Biochemist: The target is an S24 family peptidase from Sulfuriflexus.

Target sequence: MSGGCTSDVTEPFALQALGDSMEPEFEDGAIIIVDQAAPCGNGSYVVLDYQGETHFRQYVEEDGKKYMRPLNTAYETVELAEPFSVRGVVIQKYFKRKRTHYDWTTKEIAVARVTS

Starting minibinder: NLRPIAYFIFEDEKEAKEAMEKLKEKLKEYGRDPGSVRFFDAPIRGKKYYIFFVILPNEEEVEDVKEAYEEIEKEKVKEEENQ

Structure prediction before any mutation:
Amino acid sequence: MSGGCTSDVTEPFALQALGDSMEPEFEDGAIIIVDQAAPCGNGSYVVLDYQGETHFRQYVEEDGKKYMRPLNTAYETVELAEPFSVRGVVIQKYFKRKRTHYDWTTKEIAVARVTS
Amino acid sequence: NLRPIAYFIFEDEKEAKEAMEKLKEKLKEYGRDPGSVRFFDAPIRGKKYYIFFVILPNEEEVEDVKEAYEEIEKEKVKEEENQ
């Protein structure tokens, strides 16, 4: 009996992060667990679709504007214009036998300003 | 950026571990390294899930792992019919 066989949009999914755009927090090859039902908020790490491509970024809200921000500062932050779609919020990372949990529902999170 | 992986989700730990061990055995039969299988739990909104996945060097192997798992499920159904 497999408990996850029914169509349940709240079931998590997993992907492997490749490259360095989300370093230092997400190393190349890290596995991310994504919660499709979690609300995304400022500072959340998200998988989102924008302009025909799927991205793994930090979601940022600042001064009434929305952004997708790579954690590696060598890469460009992009302002999000409608339409875009968040597939889900990263709640767990697995890398080199270590697990990291991300809880975006109850914590104050310091989010660096996009504009300085 | 993002790469699909072969992953399998269960709500029961024993069921998850049994499936994982059968997958490792099937991968050996296919000549694949079973050592890339990893297992963990993920609590999500008060419900605990048990997940295992296979870390592979290339994307083509994801489909091979999915095929191996489908065979395990087919064998499980046949065993139930024979009881």

Structural biologist: The structures and binding changes here all come from computational predictions, not measurements.

Biochemist: Does F53Y in the binder improve binding, or is it a liability?

Structural biologist: It's a predicted liability. F53, on the binder's fourth strand, rests against target I31 and Y94. Tyrosine adds only a hydroxyl, but the mutant has no reliable docking position, so the cause is unclear.

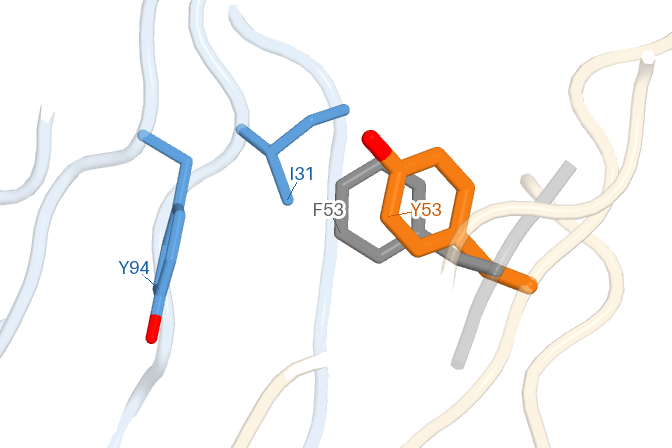
F53Y beside target I31 and Y94, with the old side chain gray, the new one orange and target residues blue. Dashes in these pictures mark polar contacts in a single prediction; the text counts only contacts that most of the models share.

Biochemist: Is K76Y likely to make the binder stickier?

Structural biologist: No, likely less sticky. K76, on the second helix, has no lasting target contact, and the mutant's placement is uncertain. Contacts don't explain this loss.

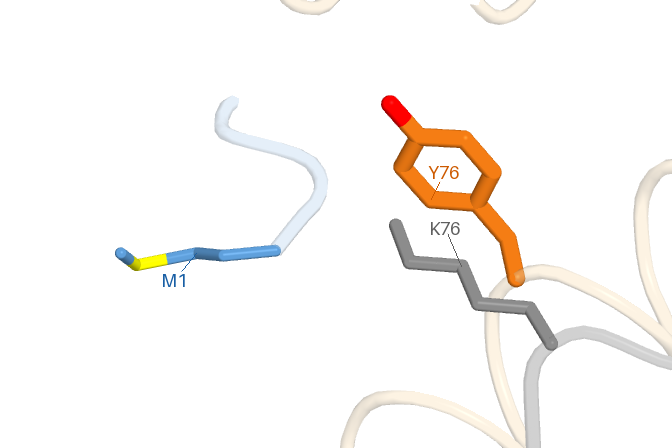
K76Y, overlaid on the earlier design's pose, near target M1.

Biochemist: Is N1G+E29K+R38E+F40A tolerated without loss of affinity?

Structural biologist: Yes, and predicted affinity even improves, making this the best design so far. On the third strand, R38 hydrogen-bonds to target Y94 but lies near the like-charged target R97. E38 forms a salt bridge with R97 instead, which may help, though no mutation is isolated. A40 gives up most of phenylalanine's packing against target I33, Q92 and R99. G1 keeps the backbone hydrogen bond to target L18, and helical position 29 stays off the interface.

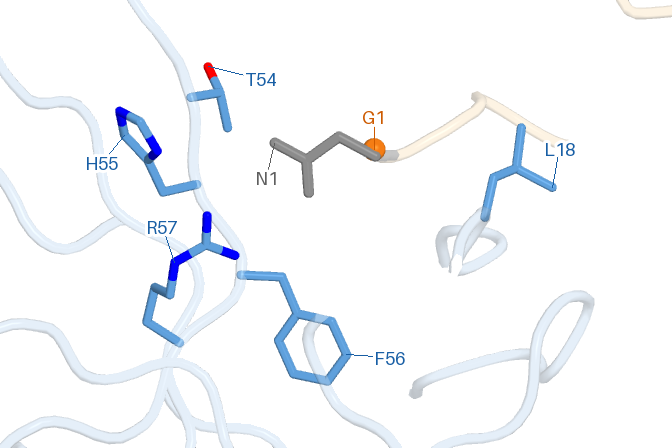
N1G with target L18, T54, H55, F56 and R57.

Biochemist: On that new background, does E59Q help or hurt?

Structural biologist: Neither; it's predicted to be neutral. It removes a charge from the second helix, where neither side chain engages the target.

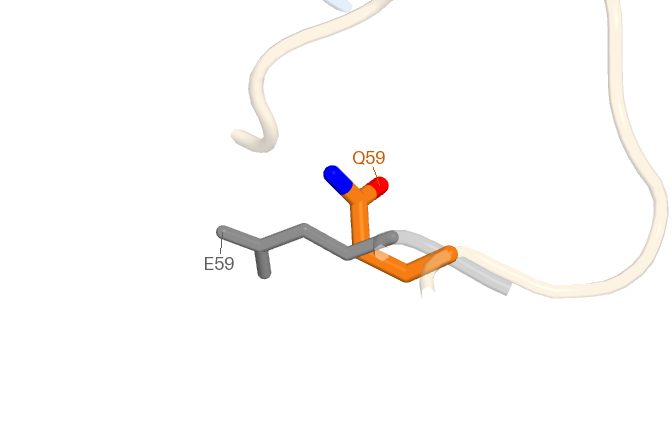
E59Q, with no target residue close enough to show.

Biochemist: Is P4M likely to add stickiness?

Structural biologist: No, binding is likely unchanged. Proline and methionine in this loop both just graze target L15. Binder I5 gains contact with L15 while E38 loses its salt bridge. We keep proline.

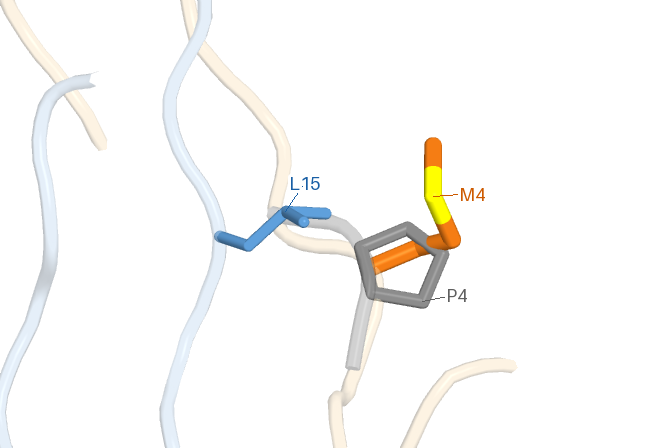
P4M beside target L15.

Biochemist: Is R3D+P4Y+Y7F+I9L tolerated?

Structural biologist: No, predicted affinity drops sharply, with no dependable model of the complex. R3 pairs its backbone with target Q16 and lies against Q16 and L18. On the second strand, Y7 covers target F13 and A14, and I9 meets E11 and P12. Short, acidic aspartate may lose arginine's packing, but these mutations and the bulkier loop residue can't be judged separately.

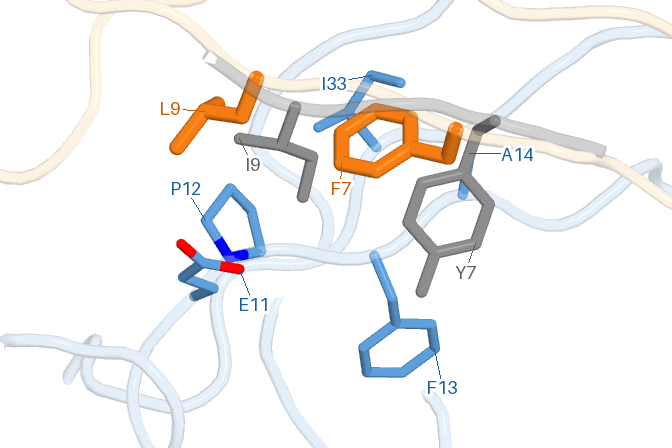
Y7F and I9L with target E11, P12, F13, A14 and I33.

Biochemist: Is L2Y+P4F+R45D+F53I an improvement or a liability?

Structural biologist: A large predicted liability, leaving no trustworthy pose. L2 normally nestles against target L15, V47 and F56, where tyrosine may fit poorly. R45D would turn a loop's salt bridge with target D35 into repulsion. Position 4 also grows, and position 53 loses the ring facing target I31 and Y94. Any of these could contribute.

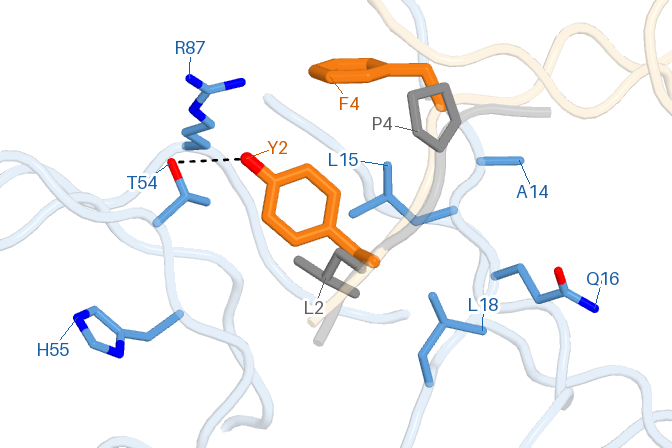
L2Y and P4F with target A14, L15, Q16, L18, T54, H55 and R87.

Biochemist: Would I5V+Y7L+P43I+F53Y make it stickier?

Structural biologist: Yes, likely stickier, and it becomes the best design so far. V5 trades contact with target I31 for L15 and Q16, and adds a backbone hydrogen bond to A14. L7 keeps target F13 and A14 and also reaches I33. P43 only brushes target Q92, whereas I43 makes a backbone hydrogen bond to it and touches H101. Binder D41 and I51 gain contacts with target Y94, though L2 and Y49 lose some packing.

Biochemist: What does that say about the individual mutations?

Structural biologist: Better strand pairing is a plausible reason for the gain, since isoleucine has the backbone NH that proline lacks, but none can take the credit alone. Y53 retains target I31 and Y94, so a mutation that hurts by itself can belong to a better combination.

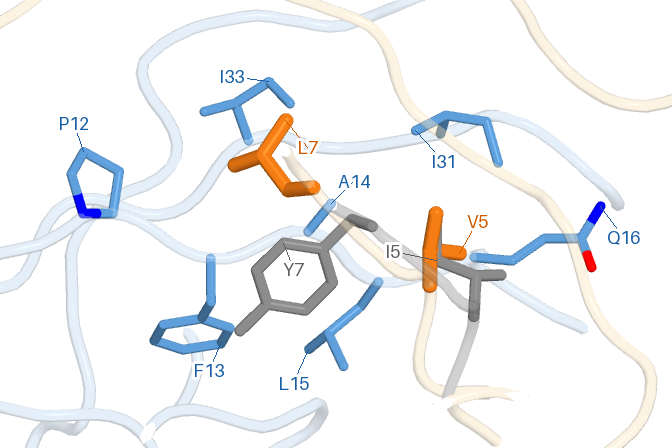
I5V and Y7L with target P12, F13, A14, L15, Q16, I31 and I33.

Biochemist: Does that design tolerate G1M+I9K+R45N+I55T?

Structural biologist: No, it loses predicted affinity. N45 gives up arginine's salt bridge to target D35, hydrogen bond to T10 and packing on A37. That may outweigh K9's new salt bridge with target E11. Binder M1 and T55 preserve the contacts with target L18 and I31, respectively.

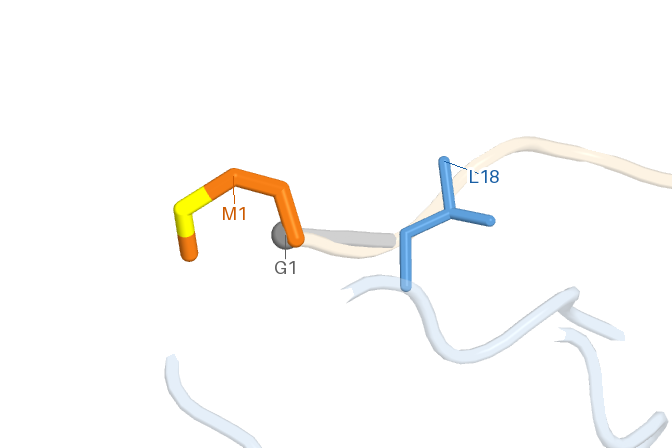
G1M beside target L18.

Biochemist: Does L2K+L7E+R45F+E63K help or hurt?

Structural biologist: It's predicted to hurt badly, and no convincing complex emerges. Charges replace the leucines on two hydrophobic target patches, L15 with F56, and F13 with A14 and I33. Burying them would probably be costly. F45 also cannot form the salt bridge to target D35, while helical E63 has no steady contact to lose.

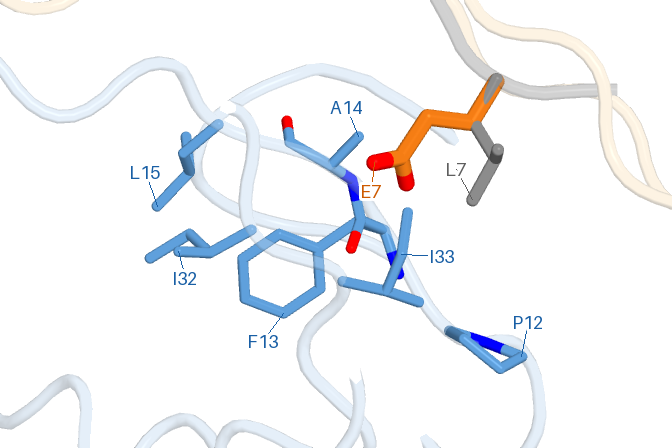
L7E, overlaid on the earlier design's pose, with target P12, F13, A14, L15, I32 and I33.

Biochemist: Is I55P likely to make the binder stickier?

Structural biologist: Yes, likely stickier, so we carry it forward. I55, on the fourth strand, leans on target I31, whereas proline only skims Q16 and I31. Those contacts don't explain the gain; perhaps proline holds the backbone in a useful shape.

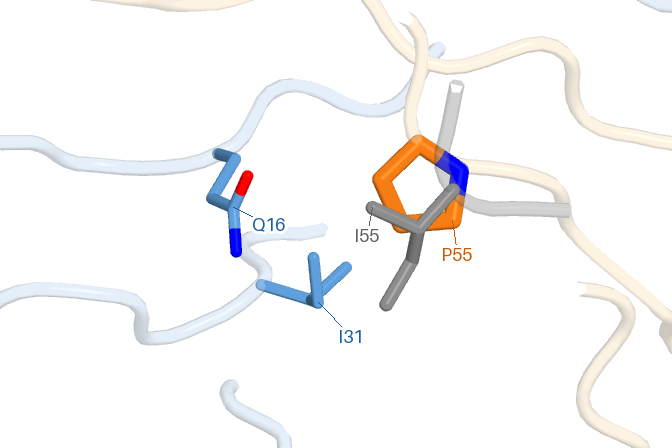
I55P with target Q16 and I31.

Biochemist: Is R3A+F8L+E15Y+D41R tolerated?

Structural biologist: No, much of the predicted affinity is lost, and the binder's position becomes uncertain. Alanine removes the long side chain lying along target Q16 and L18. D41R puts a positive charge where aspartate pairs with target R99. Both are suspects, although F8L also alters a contact with target G3. E15, on the first helix, is off the interface.

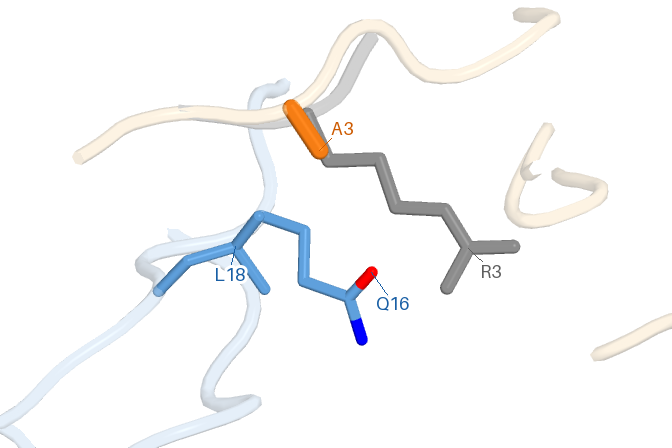
R3A with target Q16 and L18.

Biochemist: Is L7M+E11K+Y53F+Y69H a benefit or a liability?

Structural biologist: A liability in the prediction. M7 keeps leucine's partners and adds target P12, F53 still meets target I31, and loop position 11 stays clear. H69 loses the helix's contact with target G3, but that small change doesn't settle the cause.

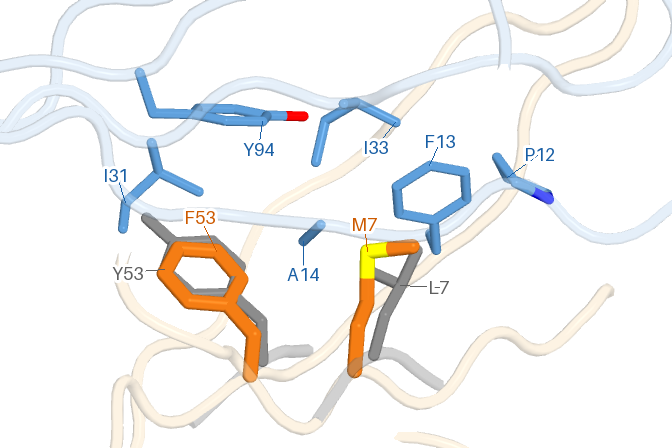
L7M and Y53F with target P12, F13, A14, I31, I33 and Y94.

Biochemist: Would V54I add stickiness?

Structural biologist: Likely no change. Both hydrophobic side chains at this fourth-strand position stay clear of the target, so valine remains.

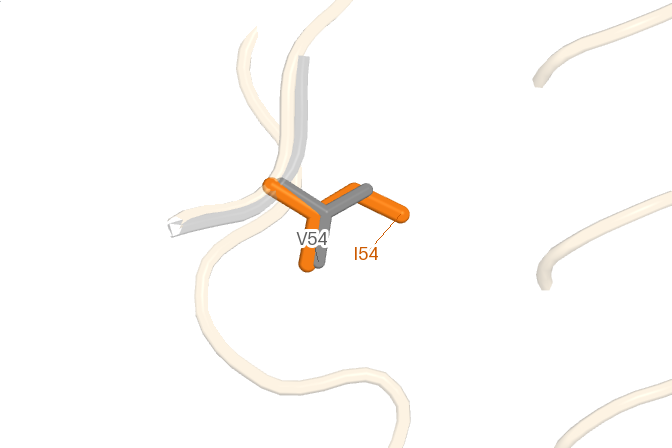
V54I, with no target residue within drawing range.

Biochemist: Is I9F tolerated without loss of affinity?

Structural biologist: No, modelled affinity falls. Isoleucine sits against target P12, while phenylalanine only brushes E11 and P12. The flat ring apparently fits less well than the compact, branched side chain.

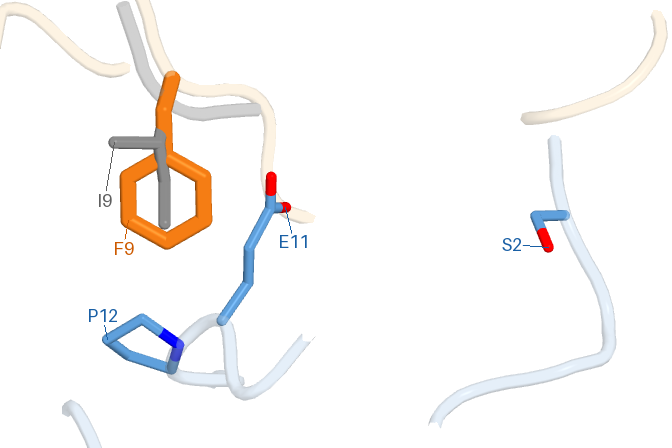
I9F with target S2, E11 and P12.

Biochemist: Does Y50W improve binding or impair it?

Structural biologist: Neither, by prediction, so tyrosine stays. Neither ring on this fourth strand engages the target. Binder E38 regains its salt bridge to target R97 without evident benefit, suggesting that pair isn't decisive.

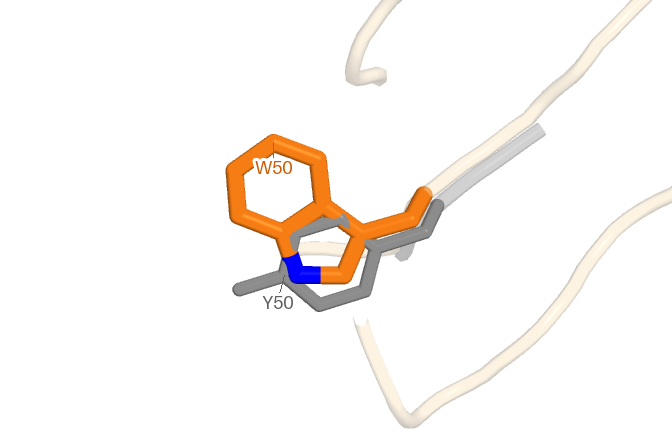
Y50W, with no target residue near enough to draw.

Biochemist: Is L2I likely to make it stickier?

Structural biologist: No, likely less sticky. This first-strand residue keeps target L15 but exchanges F56 for T54. Isoleucine branches closer to the backbone, which may keep it from reaching the aromatic ring.

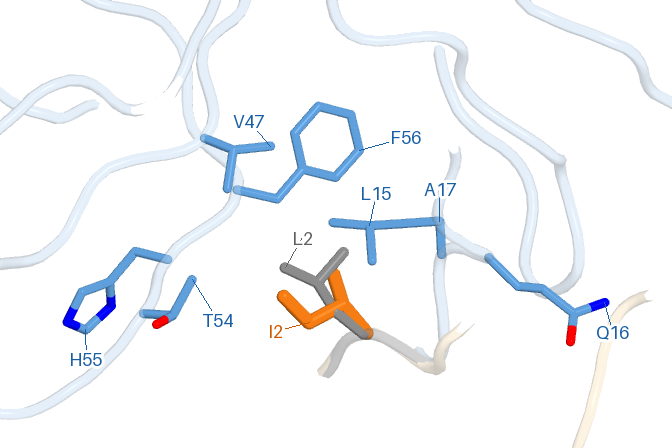
L2I with target L15, Q16, A17, V47, T54, H55 and F56.

Biochemist: Is I43S+Y53I+K66Y+E73L tolerated?

Structural biologist: No, the predicted loss is large. S43 keeps the backbone bond to target Q92 but loses packing against R99 and H101, so the side chain may matter too. I53 keeps target I31 and adds Y94. On the second helix, position 66 still grazes target M1, and position 73 loses a faint contact with G4. The blame can't be assigned to one mutation.

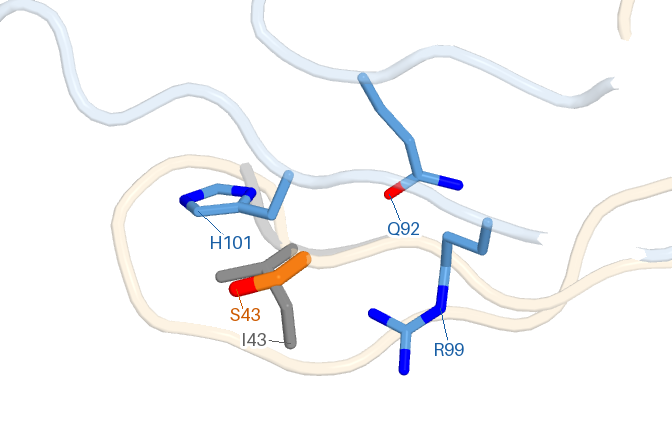
I43S with target Q92, R99 and H101.

Biochemist: Which design is best overall?

Structural biologist: The one combining N1G+E29K+R38E+F40A, I5V+Y7L+P43I+F53Y and I55P. It is predicted to bind far better than the starting design, with a confidently modelled interface.

Final sequence: GLRPVALFIFEDEKEAKEAMEKLKEKLKKYGRDPGSVEFADAIIRGKKYYIFYVPLPNEEEVEDVKEAYEEIEKEKVKEEENQ

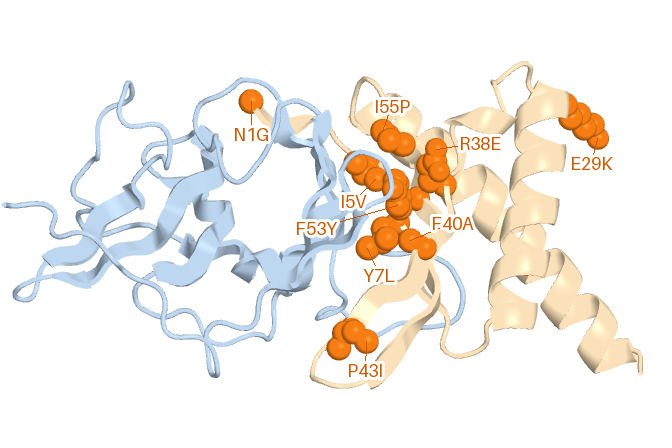
The final complex, with the target pale blue, the binder pale orange and side chains that differ from the start as orange spheres.

Biochemist: So what does this target want from a binder?

Structural biologist: The predictions favor backbone pairing in two places: binder positions 1 and 3 with target L18 and Q16, and positions 41 and 43 with target Y94 and Q92. They favor well-fitted aliphatic side chains at binder L2, V5, L7 and I9, covering target P12 through Q16, I33 and F56. Binder I43 and I44 add packing against target H101 and I91, and I51 and Y53 against Y94 and I31. Proline is preferred at 55.

They also favor keeping binder R3 along target Q16 and L18, an acid at 41 facing target R99, and arginine at 45 facing target D35, though that evidence comes from combined mutations. Avoid isoleucine at 2 and phenylalanine at 9, and be wary of charging the hydrophobic contacts, reversing those salt bridges or shrinking I43.